A phenylalanine on a helix of the target, the Peptidase S24/S26A/S26B/S26C domain-containing protein from Bacteroidales, is the landmark of this site. Two strands of an 85-residue minibinder rest side chains against it, and each pairs its backbone with a target strand. All structures and binding effects here are computed predictions, with no experimental measurement behind them.

Target sequence: MNTIQLPNDILLSKVEAFLNEGKEVVIRARGNSMLPYIRDGKDSVVLKKCDEVSVGDIVLVSLPGRYVMHRIISSDGDSLVMMGDGNIRGTESFWRKDVIGKVIWIVREDGRHIKPGKGRLWRKLLPVRRYLLGIYRRINR

Starting binder: MLGYMFGKETTLIVDGVRVTAKLISPTTVELRAYDKNGKPLLDPPERLEVDGYSDVIFYDEKNNKVFIFMFNAESYKKAVKELEQ

That phenylalanine is target F18. Binder strand 5 runs along target N2 to L6, and strand 6 along target E24 to V26. Each step makes one substitution in the parent, meaning the best binder so far.

## Step 1: N64D

N64D, in strand 6, leaves predicted affinity about where it was. Aspartate gives up the hydrogen bond to the backbone of target G22 and forms a salt bridge with target K23, while backbone pairing with target E24 persists. The exchange seems roughly even, and the parent stays.

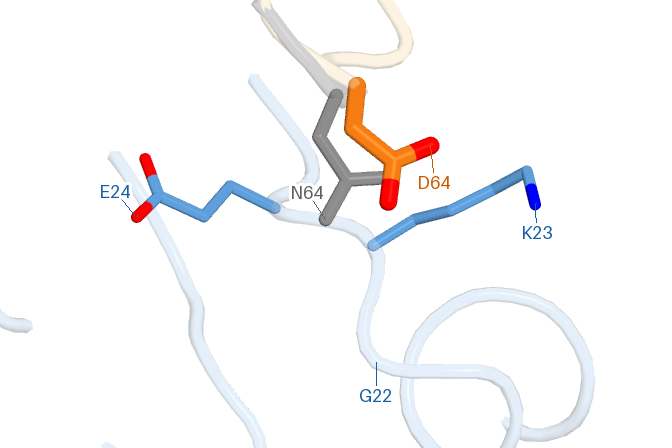
N64D beside target G22, K23 and E24, with the old side chain gray, the new one orange and target residues blue. Dashes in these pictures mark polar contacts in a single prediction; the discussion ignores those that don't recur across predictions.

## Step 2: I68P

With I68P, further along strand 6, predicted binding is far weaker. Isoleucine lies against target L11, V25 and I27 and pairs its backbone with target V26, whereas the variant cannot be placed reliably. Proline has no amide hydrogen and fits strands poorly, so it probably disrupts both pairing and packing.

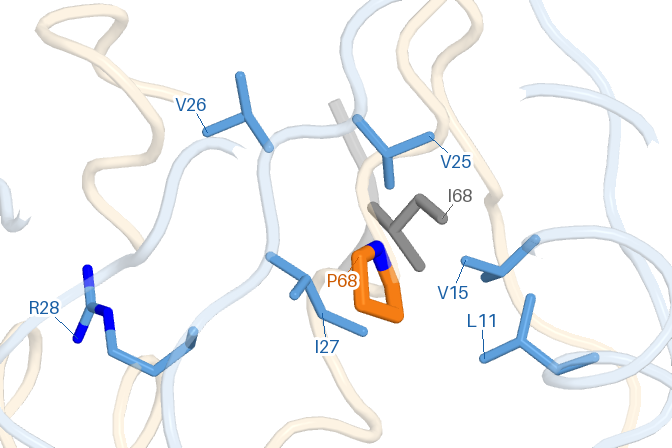
I68P laid onto the parent's pose, with target L11, V15 and V25 to R28.

## Step 3: L2Q

The N-terminal loop substitution L2Q ranks level with the parent and is not kept. Leucine has no consistent target contact at this stage, and glutamine only grazes target R28, A29 and R30, so little appears to be lost or gained.

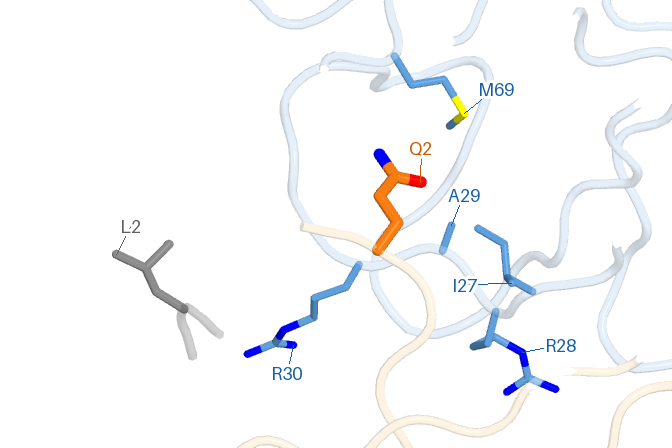
L2Q near target R28, A29 and R30, with the old binder laid onto the new pose.

## Step 4: V14F

V14F, in strand 1, makes no clear difference in silico. Phenylalanine keeps valine's contacts with target V26, V46 and V107 and also reaches target W105 and H113, but binder D15 loses its hydrogen bond to that histidine. This hydrophobic patch apparently accepts a larger group without rewarding it, and valine stays.

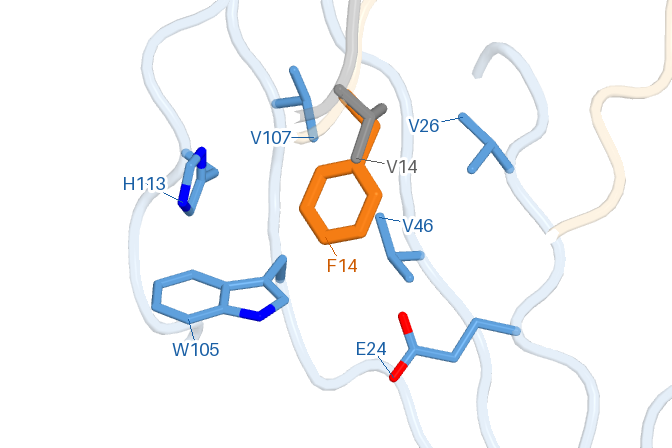
V14F among target V26, V46, W105, V107 and H113.

## Step 5: F58S

Predicted affinity falls with F58S in strand 5. The ring rests on target N2, while serine only brushes the target's first residues, and binder L42 also loses contact with target T3. A bulky side chain may help hold the target's N-terminus in place, and the parent retains it.

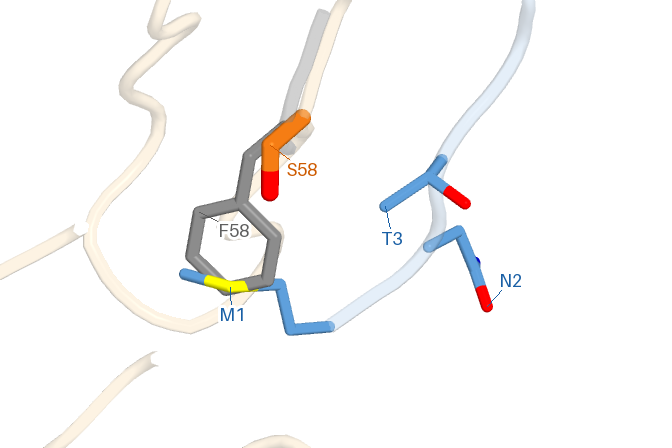
F58S next to target M1, N2 and T3.

## Step 6: Y53W

Y53W, in the loop before strand 5, is neither superior nor inferior by the score. Its backbone hydrogen bond shifts from target N8 to target L6. Several binder contacts with target T3 disappear as others form, including a hydrogen bond from binder Y4 to target N8, so the changes may cancel.

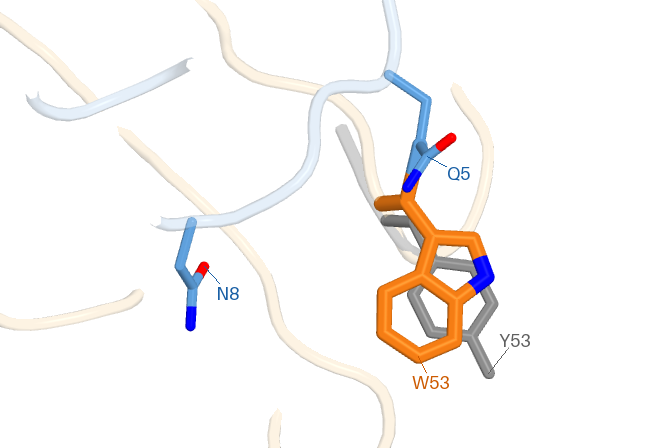
Y53W with target Q5 and N8.

## Step 7: N64Y

Predicted binding is essentially unchanged by N64Y. Tyrosine loses asparagine's contacts with target G22 and K23 but preserves the backbone pairing with target E24. This suggests that the main chain does the useful work here.

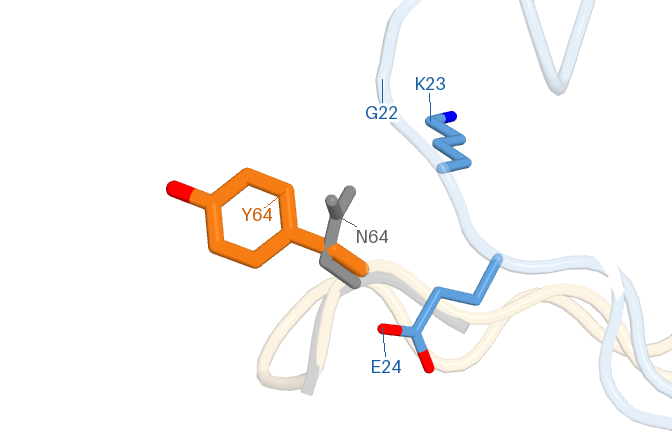
N64Y alongside target G22, K23 and E24.

## Step 8: Y53D

Y53D ranks about the same as the parent. The backbone hydrogen bond to target N8 goes, and aspartate finds no lasting partner. Since a large aromatic and a small acid are both tolerated, position 53 seems to contribute little.

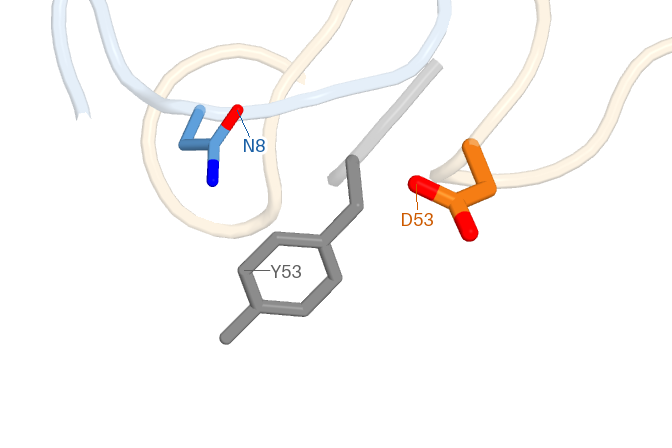
Y53D near target N8.

## Step 9: I57V

Shortening a strand 5 side chain with I57V has no appreciable effect on predicted affinity. Valine no longer reaches target L6, but it still touches target I4 and F18 and maintains the backbone pairing. Both residues are β-branched and suit a strand, which may be enough.

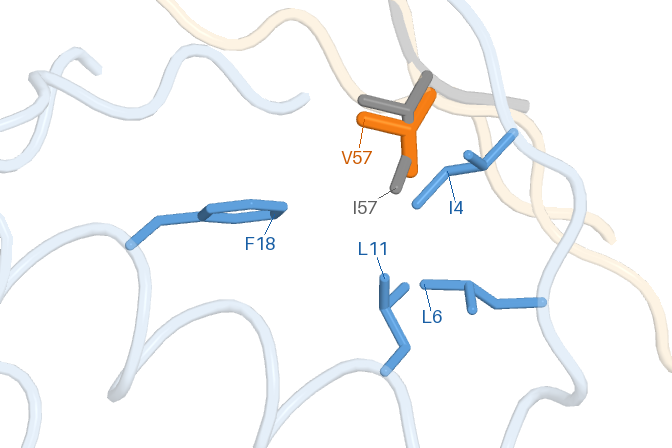
I57V facing target I4, L6, L11 and F18.

## Step 10: N64S

N64S performs on a par with the parent in silico. Like tyrosine, serine drops the contacts with target G22 and K23 and retains only the backbone pairing with target E24, again pointing to an undemanding position. The starting design is still the parent.

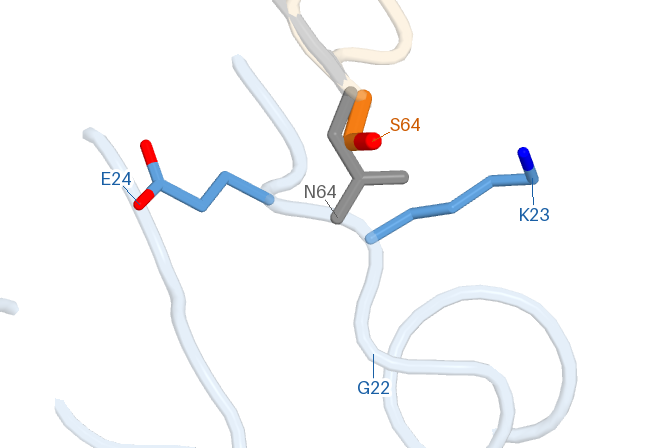
N64S beside target G22, K23 and E24.

## Step 11: K65R

Predicted affinity rises with K65R in strand 6, and this variant becomes the parent. Arginine preserves lysine's packing and salt bridge with target E24 and adds contact with target V26. Its longer side chain and flat guanidinium group probably let it satisfy the acid while covering some neighbouring hydrophobic surface.

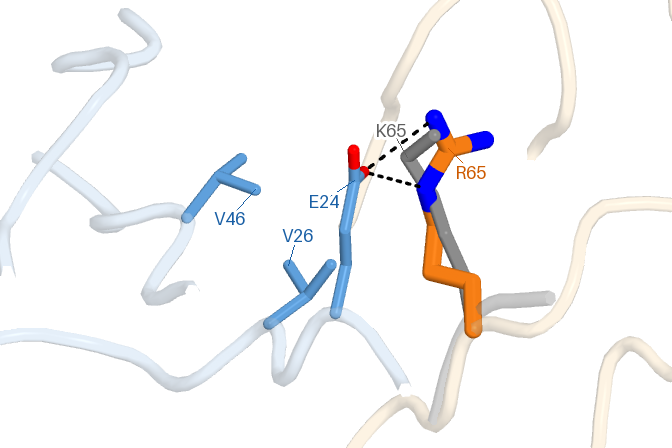
K65R with target E24, V26 and V46.

## Step 12: D55S

D55S, in strand 5, outperforms the parent in silico and is carried forward. Like aspartate, serine pairs with the backbone of target L6, touches target L11 and hydrogen bonds to target N8. It adds a backbone hydrogen bond to that asparagine, while binder V56 and M70 gain contact with target Q5 and N8, respectively. A small neutral residue may let the binder settle closer where the target's strand turns into helix.

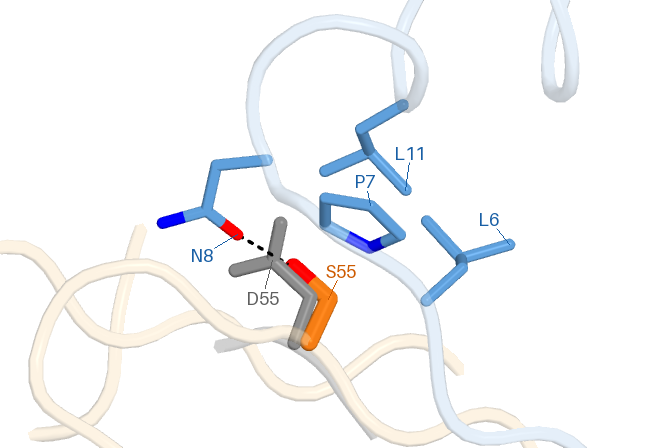
D55S against target L6, P7, N8 and L11.

## Step 13: F6K

F6K, in the N-terminal loop, is superior by the score, making K65R/D55S/F6K the parent. Phenylalanine lies on target R30 and G41, whereas lysine lies against target R28, a pairing of like charges that does not explain the gain. The loop also rearranges: binder M1 and L2 reach target L12, and binder Y4 gains a backbone hydrogen bond to target R28. Removing the ring may allow this arrangement.

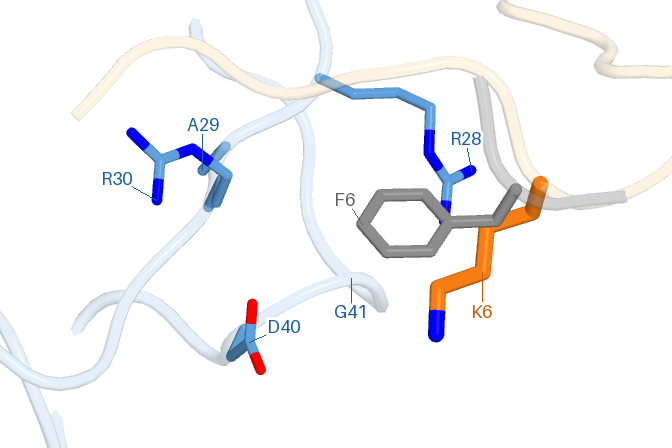
F6K near target R28, R30 and G41.

## Step 14: V14D

Predicted affinity falls sharply with V14D. In this parent, valine sits against target V26, V46 and H113, but aspartate leaves that patch and touches only target G111. Binder M1 also loses its hold on target L12, R30 and Y67. Given that phenylalanine is tolerated here in the starting design, the likely problem is placing a charge against nonpolar surface.

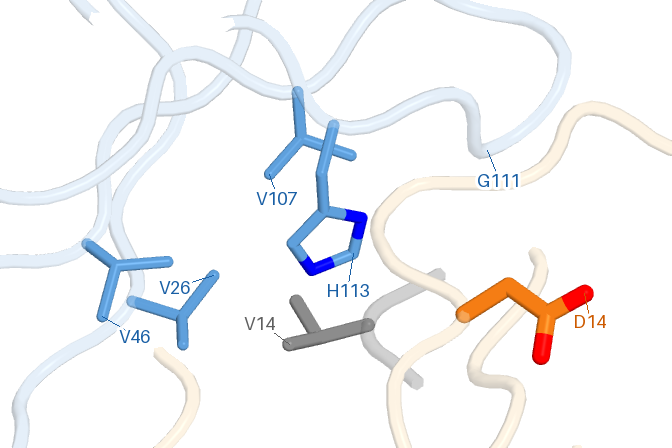
V14D with target V26, V46, V107, G111 and H113.

## Step 15: K6H

K6H ranks alongside the parent, so lysine stays. Histidine loses the contact with target R28 and makes no other persistent one, while binder T11 replaces Y4 in a backbone hydrogen bond to that arginine. This supports the idea that F6K helps mainly by removing phenylalanine.

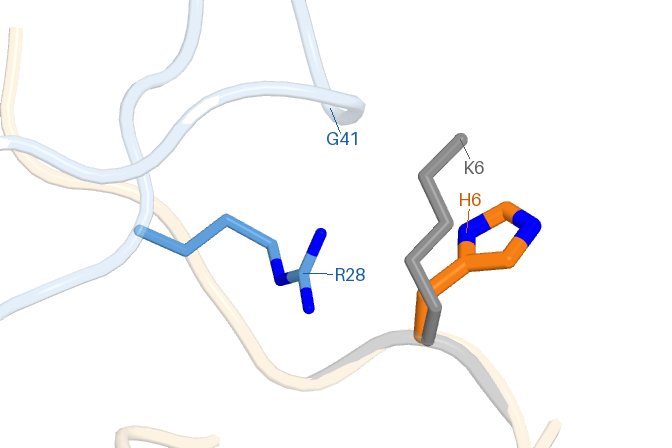
K6H near target R28 and G41.

## Step 16: R65V

R65V underperforms the parent by a wide margin in silico. Arginine spans target E24 and V26, and no dependable binding pose emerges with valine. Valine generally suits strands, so the likelier cause is the loss of reach and positive charge, which both lysine and arginine supply.

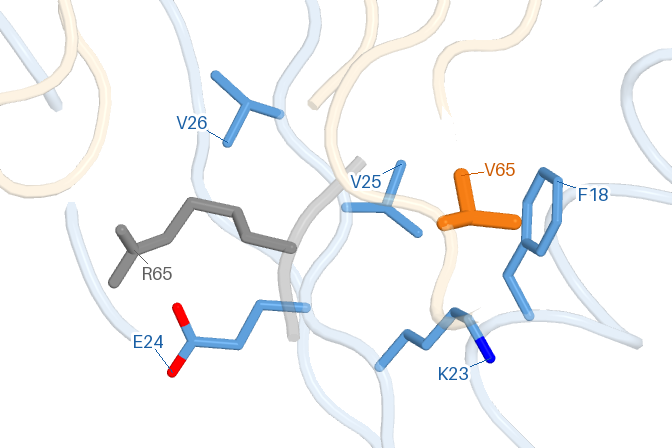
R65V laid onto the parent's pose, with target F18 and K23 to V26.

## Step 17: T10D

Predicted binding holds steady with T10D in strand 1, and threonine is retained. Aspartate turns a packing contact with target R28 into a salt bridge, but binder M1 and L2 come away from target L12. The new ion pair may only offset that loss and the cost of shedding water.

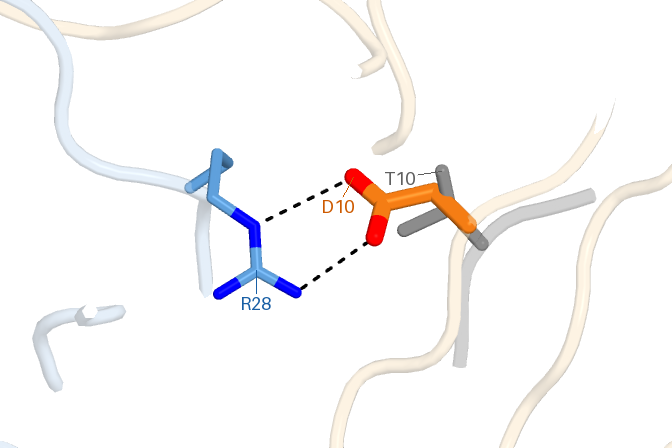
T10D beside target R28.

## Step 18: E46L

E46L, in strand 4, ranks far worse than the parent. Both side chains touch target T3, so the local contacts do not explain the drop. Elsewhere, binder M1 loses target L12, and binder Y4 and K6 lose contacts with target R28. An indirect effect on the binder's fold or seating is possible.

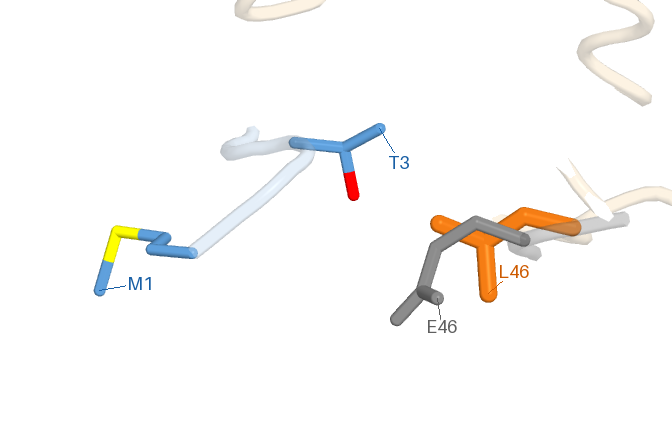
E46L next to target M1 and T3.

## Step 19: M1F

M1F, at the binder's N-terminus, is about equal to the parent by the score and is not adopted. Phenylalanine keeps methionine's contacts with target L12 and Y67 and its backbone pairing with target R30, then adds target I27, L60 and M69. As with V14F, covering more surface does not by itself raise predicted affinity.

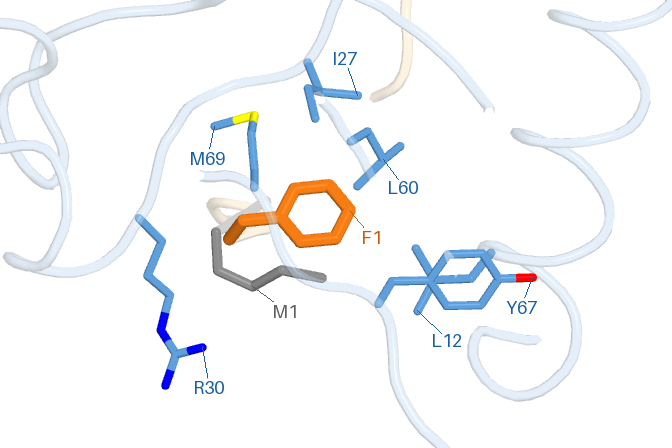
M1F among target L12, I27, R30, L60, Y67 and M69.

## What the predictions favor

The best design of the series is F6K/D55S/K65R, which ranks far better than the start and has a confidently predicted interface.

Final binder: MLGYMKGKETTLIVDGVRVTAKLISPTTVELRAYDKNGKPLLDPPERLEVDGYSSVIFYDEKNNRVFIFMFNAESYKKAVKELEQ

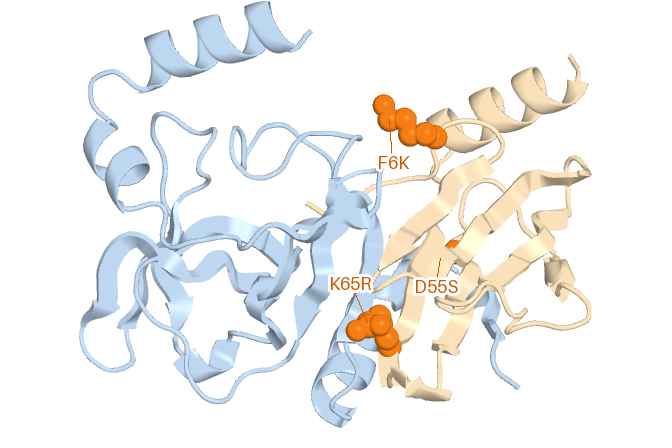
The final complex, with the target pale blue, the binder pale orange and the F6K/D55S/K65R side chains as orange spheres.

The predictions favor a binder that pairs its backbone with both target strands, through positions 55, 57 and 59 on one side and 64, 66 and 68 on the other. Hydrophobic residues at binder 57, 66 and 68 cover the surface around target L11 and F18. Position 65 does best with a long, positive side chain facing target E24, with arginine ahead of lysine, and position 14 with a nonpolar one against target V26 and V46. Serine is preferred to aspartate at 55, phenylalanine to serine at 58, and lysine or histidine to phenylalanine at 6.

Binder positions 53 and 64 accept varied side chains, while larger rings at 1 and 14 bring no predicted gain. The changes to avoid most, by these calculations, are proline at 68, an acid at 14, a short uncharged residue such as valine at 65 and, for less evident reasons, leucine in place of glutamate at 46.